The surface this binder covers combines an exposed, leucine-bearing helix, neighbouring strands with acidic side chains, and a nearby loop leading into a pair of isoleucines. It belongs to a bacterial polymerase nucleotidyl transferase domain-containing protein.

Target sequence: MDQKKLVDLKDIVNRFVVELGKKGIQPERILLYGSHASGIADEWSDIDLVVISKDFEKIPSLERLTLLSRAAWPVQASIEALGYTPQEITERGKDSIIWEEIQKNYKVLYKAA

Starting binder, a 73-residue helical minibinder: MKKLKRKVRRAKRKAKRAERRAKKRSPKYRKKVRKAMKTLRKLLRKLKKAKGNFEKQFELANLIAQFVKQNIL

Co-folded model of the target and the binder:
């Protein structure tokens, strides 16, 4: 991934963090995975993100997706985000097909200070 | 329309494949996938009931695809 593309993605994610905050979600980390992380993305590729936050603990999994989709809307980028708590990430391990894929080739685009 | 139907059909196929693979995984993971499959079936029923409402069909089809990715794969 070239340096300009990485800067653009970090800008998009920073704007997404602002929108998530408005909806009560403060991310601990946001991971990039998929075609953008592996360097094979084209202009039509979705920006695949994993949002990790303790704030998801009291939010059912389906409601998380609605919240993430609505937070992504004002960013005006093709964001497709999944939401997990830190504990859920620790527990998934090898059993999850998507988590196994994420661990092979991900980048941390945001980490709380 | 045709693109939304294909997206949903693809998500259903991936979910079915993952459900089969879950039988070879930990009992805890198998239980999570089984529970998620129940939710998926409810979402598919909602999509059927949204016939004639393109905006709702669009939202549900995308939600189904992401739900499968988050909770079944």
């Amino acid at each position: 991934m070239d340096q300009k593309k990485l800067v653009d993605l970090k800008d998009i994610v920073n704007r997404f963090v602002v929108e998530l905050g408005k909806k009560g979600i403060q991310p601990e980390r946001i991971l990039l995975y998929g075609s953008h992380a592996s360097g094979i993305a084209d202009e039509w590729s979705d920006i695949d993100l994993v949002v990790i936050s303790k704030d998801f603990e009291k939010i059912p999994s389906l409601e998380r997706l609605t919240l993430l989709s609505r937070a992504a809307w004002p960013v005006q980028a093709s964001i497709e985000a999944l939401g997990y708590t830190p504990q859920e990430i620790t527990e998934r391990g090898k059993d999850s097909i998507i988590w196994e894929e994420i661990q092979k080739n991900y980048k941390v685009l945001y980490k709380a200070a | 329309m045709k693109k939304l139907k294909r997206k949903v059909r693809r998500a259903k196929r991936k979910a079915k494949r993952a459900e089969r693979r879950a039988k070879k995984r930990s009992p805890k993971y198998r239980k999570k996938v089984r529970k998620a499959m129940k939710t998926l079936r409810k979402l598919l029923r909602k999509l059927k009931k949204a016939k004639g409402n393109f905006e709702k069909q669009f939202e549900l089809a995308n939600l189904i695809a992401q739900f499968v990715k988050q909770n079944i794969l």

Every structure and binding outcome here comes from computation, not experiment. Each mutant is compared with the reference, the best design so far, and all changes are made in the binder.

At the start, the binder's third helix does most of the work. Its Leu63 and Phe67 cover the target's Leu62 and Leu65, Gln66 and Gln70 hydrogen-bond to the target's backbone, and Lys69 pairs with the target's Asp48 and Glu80.

Are Tyr29 to His, Leu43 to His and Leu73 to Val together expected to enhance or reduce affinity?

Result: Expected to do neither. Binder positions 29 and 73 give up hydrogen bonds to the target's stretch from Asp95 to Ile98, while His43 still meets the target's Leu62. The binder shifts and its first helix reaches the target's Trp44, which may offset the losses. The starting design remains the reference.

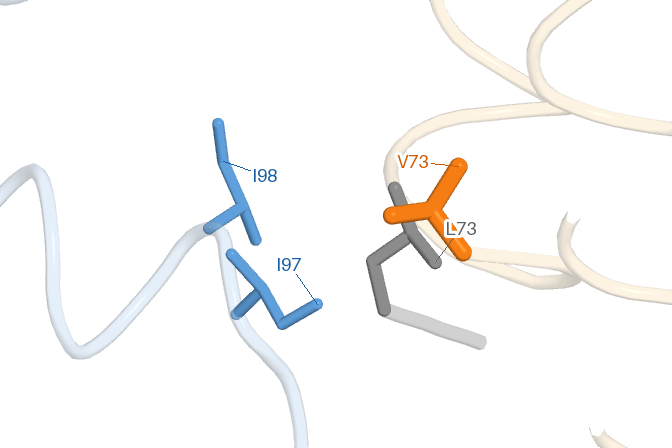
Leu73 to Val beside the target's Ile97 and Ile98, with the old side chain gray, the new one orange and target residues blue. Dashes in these pictures mark polar contacts in a single prediction; some don't hold up in repeat predictions, and the text doesn't count them.

Do Leu43 to Met, Phe67 to Leu and Leu73 to Ile raise, lower or preserve predicted binding?

Result: They lower it. The original residues touch the target's Leu62, Leu65 and Ile98. Although the replacements are all hydrophobic, the mutant cannot be placed reliably, so the cause stays uncertain.

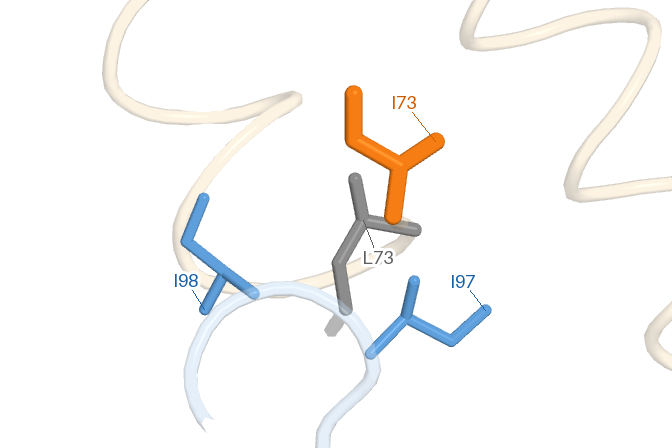
Leu73 to Ile, with the target's Ile97 and Ile98.

Is predicted binding lost with Pro27 to Lys and Asn62 to Thr?

Result: No, there is a large gain, and this mutant becomes the reference. Thr62, in the third helix, rests against the target's Ser69, where Asn made no lasting contact. Position 27 stays off the interface, though removing a proline may steady the second helix. The binder moves away from the target's Asp95 and engages its Trp44, Asp46 and Trp73 through Lys3, Lys7 and Phe54, respectively. Either change could drive this move.

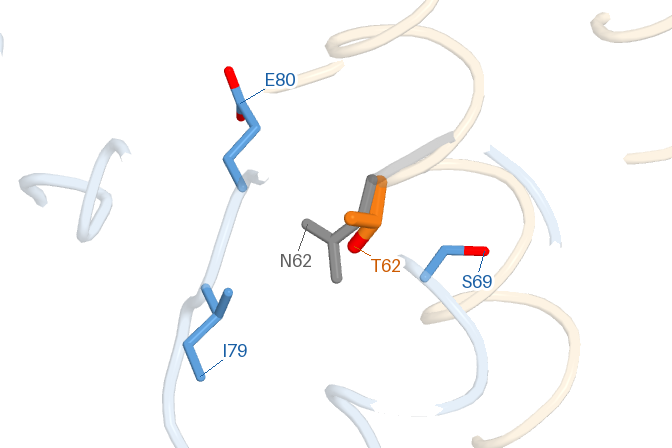
Asn62 to Thr near the target's Ser69, Ile79 and Glu80, with the old binder laid onto the new pose.

Say we engineer in Lys2 to Glu, Lys7 to Leu and Ala65 to Val. Is the prediction a gain, a loss or no real change?

Result: A large loss. Lys2 leaves the target's Trp44, Leu7 cannot form Lys7's salt bridges to the target's Asp46 and Glu80, and Val65 loses alanine's contact with that same Glu80. The binder repositions and lets go of the target's Trp73. Removing positive charge beside an acidic patch is a plausible cause.

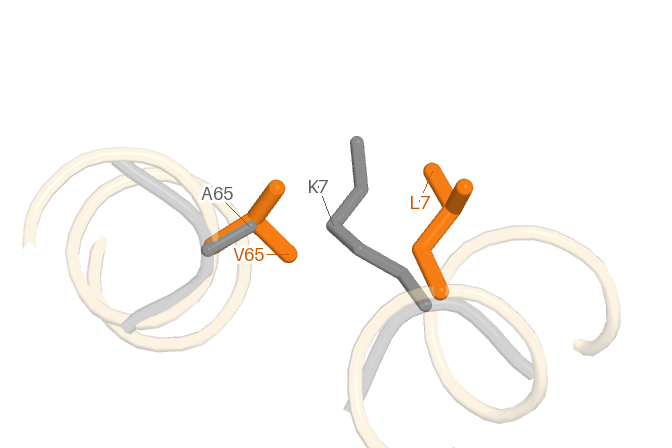
Lys7 to Leu and Ala65 to Val, with the old binder laid onto the new pose and no target residue close enough to draw.

Do Arg21 to Ile and Gln70 to Met weaken modelled binding?

Result: Yes, greatly. Ile21 gains contact with the target's Ile97, and Met70 lies against the target's Leu65 and Tyr84, but Gln70's hydrogen bond to the target's Ser61 is gone. Although the binder's Asn71 picks up that partner, the outcome suggests that position 70 prefers a suitable polar group to extra nonpolar contact.

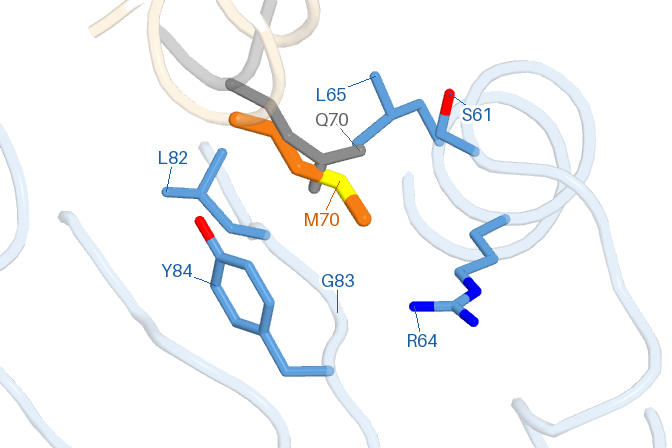
Gln70 to Met among the target's Ser61, Leu65 and Tyr84.

Should Lys3 to Met, Glu55 to Ala and Glu59 to Gln be expected to enhance or reduce affinity?

Result: Expected to reduce it sharply. Lys3 had held the target's Glu43 backbone and Trp44, Glu55 had hydrogen-bonded to the target's Trp73, and Glu59 had paired with the target's Arg70. None of the uncharged replacements keeps a contact, and the binder slides back toward the target's Asp95.

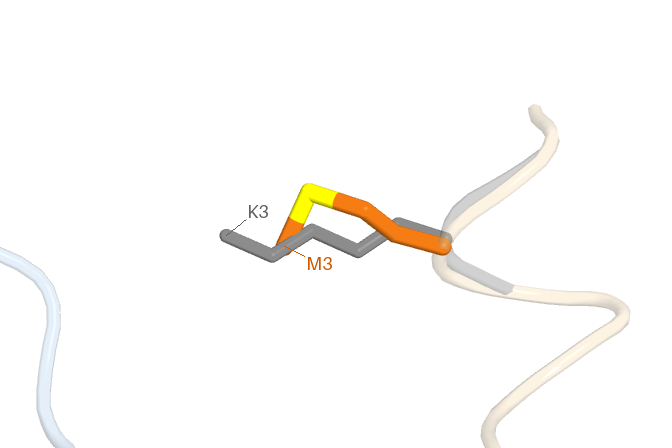
Lys3 to Met, with the old binder laid onto the new pose and no target residue within drawing range.

Is predicted binding raised, lowered or preserved by Arg21 to Gln, Leu43 to Arg and Glu55 to Met?

Result: Lowered. Position 21 stays out of contact and Arg43 leans on the target's Leu62, but Met55 loses the target's Trp73. As the binder shifts, its Lys14 takes over Lys7's salt bridges and its Lys3 leaves the target's Trp44. Losing contacts at both tryptophans may be the cost.

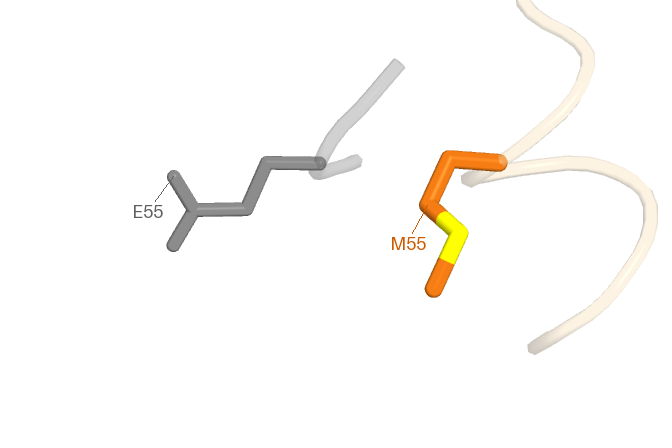
Glu55 to Met, with the old binder laid onto the new pose and no target residue near enough to show.

Is modelled binding lost with Lys3 to His, Glu55 to Lys and Gln70 to Asp?

Result: No, it is gained, and these changes pass into the reference. His3 and Lys55 lose hydrogen bonds but stay against the target's Trp44 and Trp73, respectively. Like Gln, Asp70 hydrogen-bonds to the target's Ser61, and it adds a hydrogen bond to Tyr84 and a salt bridge to Arg92 there. The binder's Lys56 also no longer sits near the target's like-charged Arg70. The new carboxylate is an appealing explanation, though it is not tested alone.

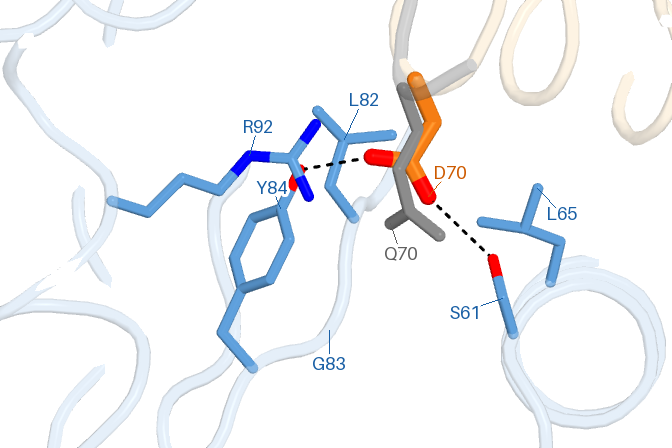
Gln70 to Asp, with the target's Ser61, Tyr84 and Arg92.

Suppose we introduce Thr62 to Leu, Gln66 to Asn and Phe67 to Met. Is a gain, a loss or no real change predicted?

Result: A large loss. Leu62 still touches the target's Ser69. Gln66 had bridged the backbones of the target's Leu65 and Ala81, but the shorter Asn bonds only to Ala81. Met67 keeps the target's Leu62 while releasing its Leu65. Reach and shape probably matter at this central site.

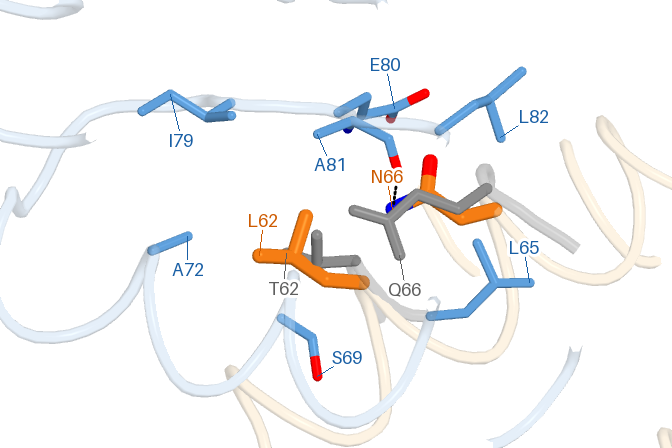
Gln66 to Asn and Thr62 to Leu, with the target's Leu65, Ser69 and Ala81.

Do Glu59 to Tyr, Leu63 to Phe and Gln66 to Trp weaken predicted binding?

Result: Yes, severely, and no dependable binding arrangement emerges. The original residues fit along the target's helix at Leu65, Ser69 and Arg70. Bulky aromatic rings may crowd this face, but there are no reliable contacts to confirm it.

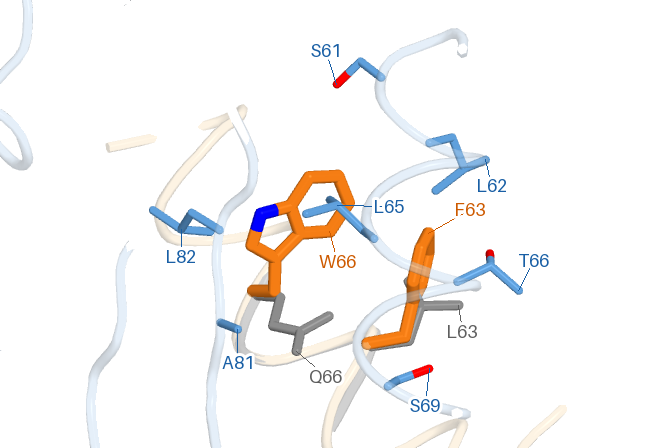
Gln66 to Trp and Leu63 to Phe near the target's Leu62, Leu65 and Ala81, with the mutant laid onto the earlier pose.

Are Lys2 to Glu, Lys69 to Leu and Asp70 to Ser expected to be affinity-enhancing or affinity-reducing?

Result: Expected to be reducing. Position 2 is off the interface either way. Leu69 forfeits salt bridges to the target's Asp48 and Glu80, and Ser70 forfeits the bonds to the target's Ser61, Tyr84 and Arg92. Both merely graze the surface, which suggests that this neighbouring pair works through complementary charge.

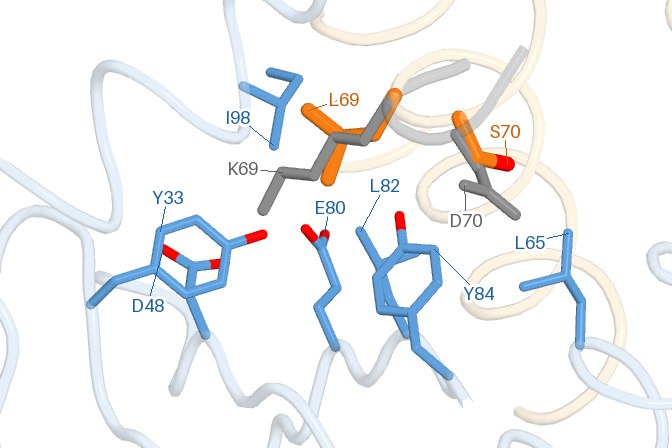
Lys69 to Leu and Asp70 to Ser, with the target's Asp48, Glu80 and Tyr84.

Do Val8 to Ile, Leu63 to Gln and Asp70 to Gln raise, lower or preserve computed affinity?

Result: They lower it greatly. Position 8 remains out of contact, while Gln63 keeps the target's Leu65 and adds a hydrogen bond to its Ser69. Gln70 retains the target's Ser61 but loses its Tyr84 and Arg92, and the binder's Gln66 drops its bond to the target's Leu65 backbone. This again points toward Asp70, without isolating it.

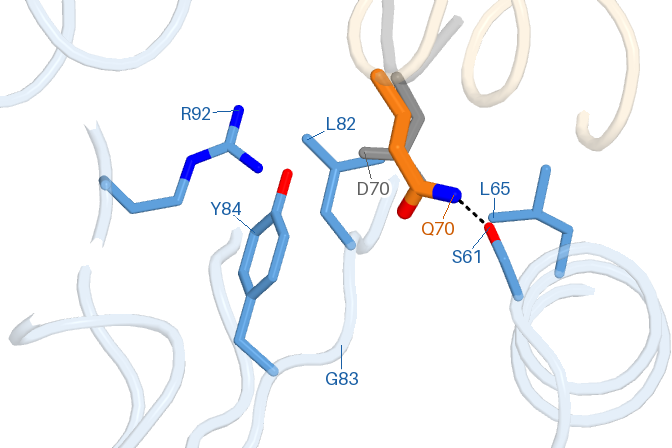
Asp70 to Gln, facing the target's Ser61, Tyr84 and Arg92.

Is predicted binding lost with Arg21 to His, Leu63 to Phe and Ala65 to Phe?

Result: Yes, it declines steeply, and the mutant's placement is uncertain. Arg21 only brushes the target's Ile97, whereas Leu63 and Ala65 sit against the target's Leu65 and Glu80, respectively. Those close fits may leave no room for phenyl rings.

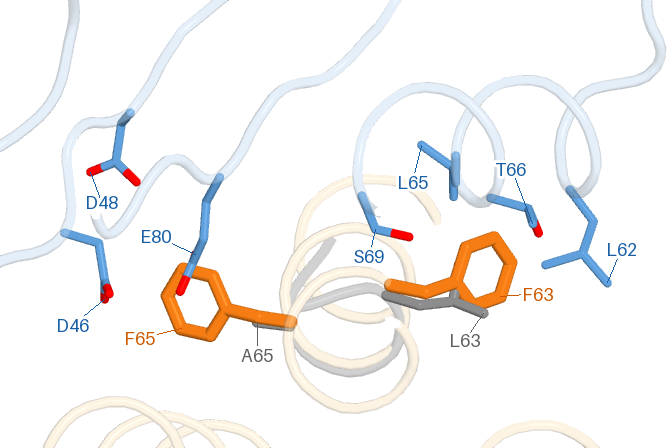
Ala65 to Phe and Leu63 to Phe near the target's Leu65 and Glu80, with the mutant laid onto the earlier pose.

Say we make Val33 to Ile, Phe54 to Glu and Ile72 to Met. Does the prediction show a gain, a loss or no real change?

Result: A gain, so this mutant becomes the reference. Positions 33 and 72 make no lasting target contact before or after, and Glu54 lies against the target's Trp73 as Phe did. The contacts do not explain the improvement, but an aromatic ring appears unnecessary at position 54.

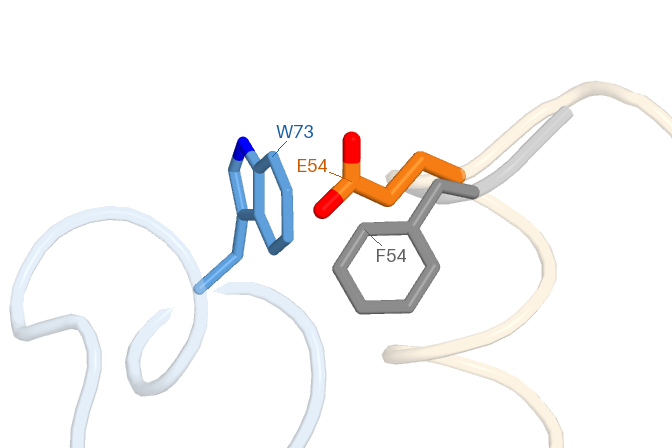
Phe54 to Glu beside the target's Trp73.

Do Lys7 to His and Gln66 to Tyr weaken modelled binding?

Result: Yes, by a wide margin. His7 loses lysine's salt bridges to the target's Asp46 and Glu80 and its hydrogen bond to the target's Ser78. Tyr66 spreads over more surface, but trades glutamine's backbone bonds for one to the target's Ile79. Broader contact apparently cannot make up for the lost polar interactions.

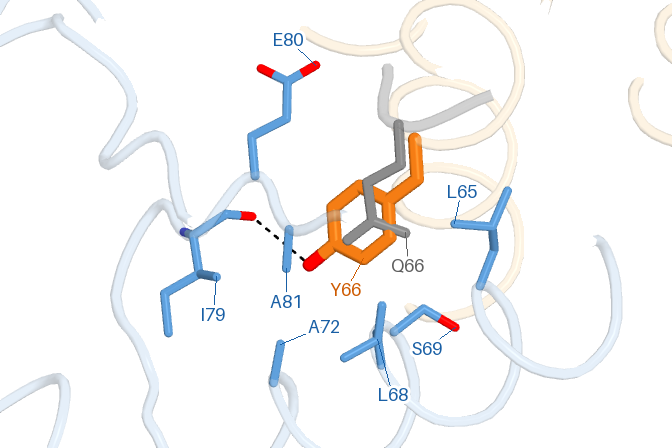
Gln66 to Tyr among the target's Leu65, Ile79, Glu80 and Ala81.

Are Lys7 to Glu, Leu63 to Phe and Gln66 to Val expected to enhance or reduce affinity?

Result: Expected to reduce it greatly, with no trustworthy model of the complex. Glu7 would bring negative charge to the target's Asp46 and Glu80, and Val66 has no side-chain amide for hydrogen bonding. Phe63 has accompanied unreliable placement each time, though always alongside other changes.

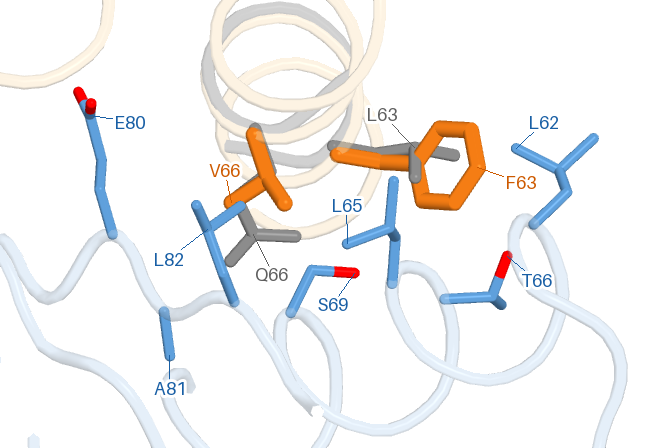
Gln66 to Val and Leu63 to Phe near the target's Leu65 and Ala81, with the mutant laid onto the earlier pose.

Will Arg10 to Glu, Glu59 to Trp and Thr62 to Met raise, lower or preserve predicted binding?

Result: They lower it. Trp59 maintains contact with the target's Ser69 and Arg70, and Met62 stays on that Ser69. The clearest casualty is Arg10's salt bridge to the target's Asp46, suggesting again that the first helix needs positive charge on this face.

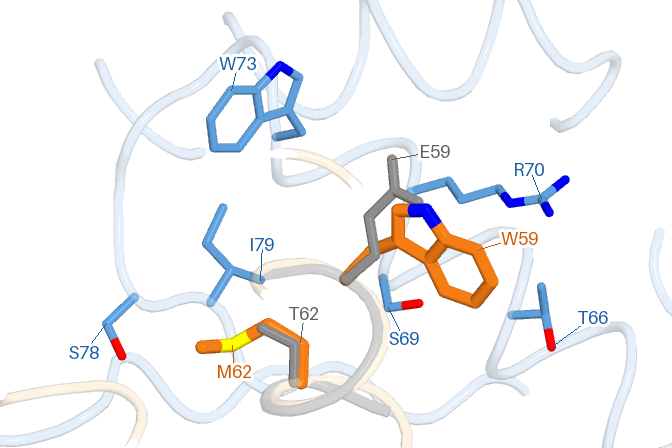
Glu59 to Trp and Thr62 to Met, with the target's Ser69, Arg70 and Trp73.

Is computed binding lost with Arg6 to Lys, Phe67 to Tyr and Asn71 to Lys?

Result: No, it is preserved, and the reference stands. Lys6 lets go of the target's Trp44, Tyr67 covers the target's Leu62 and Leu65 as Phe did, and Lys71 adds a hydrogen bond to the target's Ser61. These small trades may cancel.

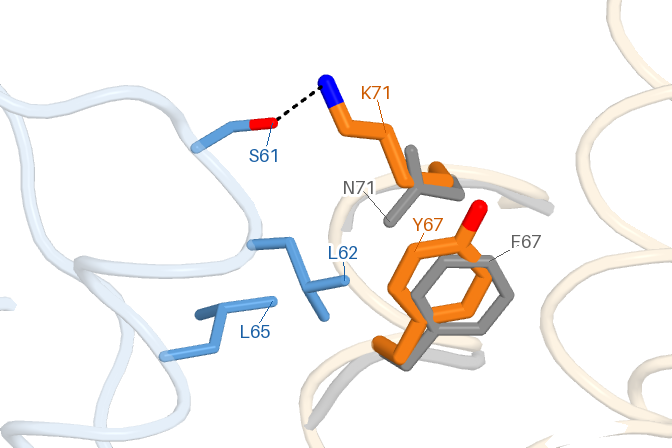
Phe67 to Tyr and Asn71 to Lys, with the target's Ser61, Leu62 and Leu65.

Suppose the changes are Lys7 to Arg, Phe58 to Met and Asn71 to Met. Is the prediction a gain, a loss or no real change?

Result: A large loss. Arg7 keeps the salt bridges but not the hydrogen bond to the target's Ser78, and the binder's Arg10 loses the target's Asp46. Met58 gives up the target's Ala72, the binder's Glu54 and Lys55 leave the target's Trp73, and Met71 makes no lasting contact. Keeping the charge at position 7 is apparently not enough amid these losses.

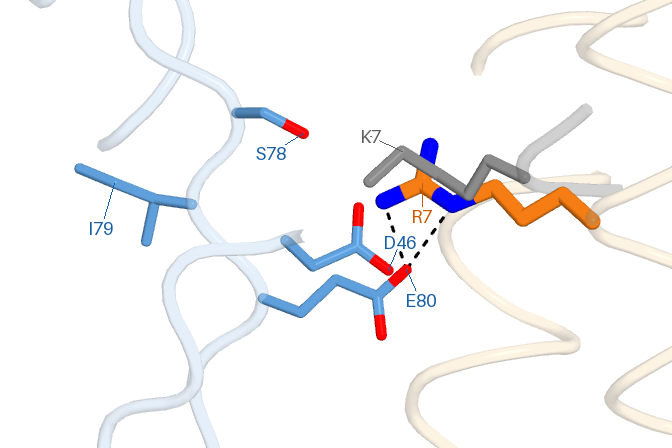
Lys7 to Arg, with the target's Asp46, Ser78 and Glu80.

The best design overall carries Lys3 to His, Pro27 to Lys, Val33 to Ile, Phe54 to Glu, Glu55 to Lys, Asn62 to Thr, Gln70 to Asp and Ile72 to Met. It is predicted to bind far better than the start, with a confidently modelled interface.

Final sequence: MKHLKRKVRRAKRKAKRAERRAKKRSKKYRKKIRKAMKTLRKLLRKLKKAKGNEKKQFELATLIAQFVKDNML

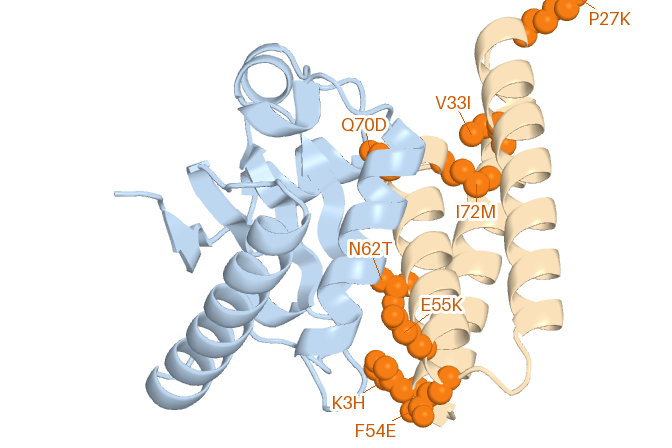
The whole final complex, with the target pale blue, the binder pale orange and side chains that differ from the start as orange spheres.

The predictions favor an interface carried by the binder's third helix and supported by its first, although no change was tested alone. For charge, they favor Lys7, Arg10 and Lys69 facing the target's acidic Asp46, Asp48 and Glu80, and Asp70 facing the target's Ser61, Tyr84 and Arg92. At the centre, they favor Gln66 bridging target backbone groups, small Ala65 and Thr62 nearby, and Leu63 with Phe or Tyr at 67 over the target's exposed leucines. At the edges, they favor His3 and Arg6 against the target's Trp44, Glu59 beside its Arg70, and Phe58 with the long side chains of Glu54 and Lys55 around its Trp73.

The predictions disfavor acidic or neutral residues at binder positions 7 and 10, bulky rings at 63, 65 and 66, a shortened side chain at 66, and trading the charges at 69 and 70 for uncharged contact.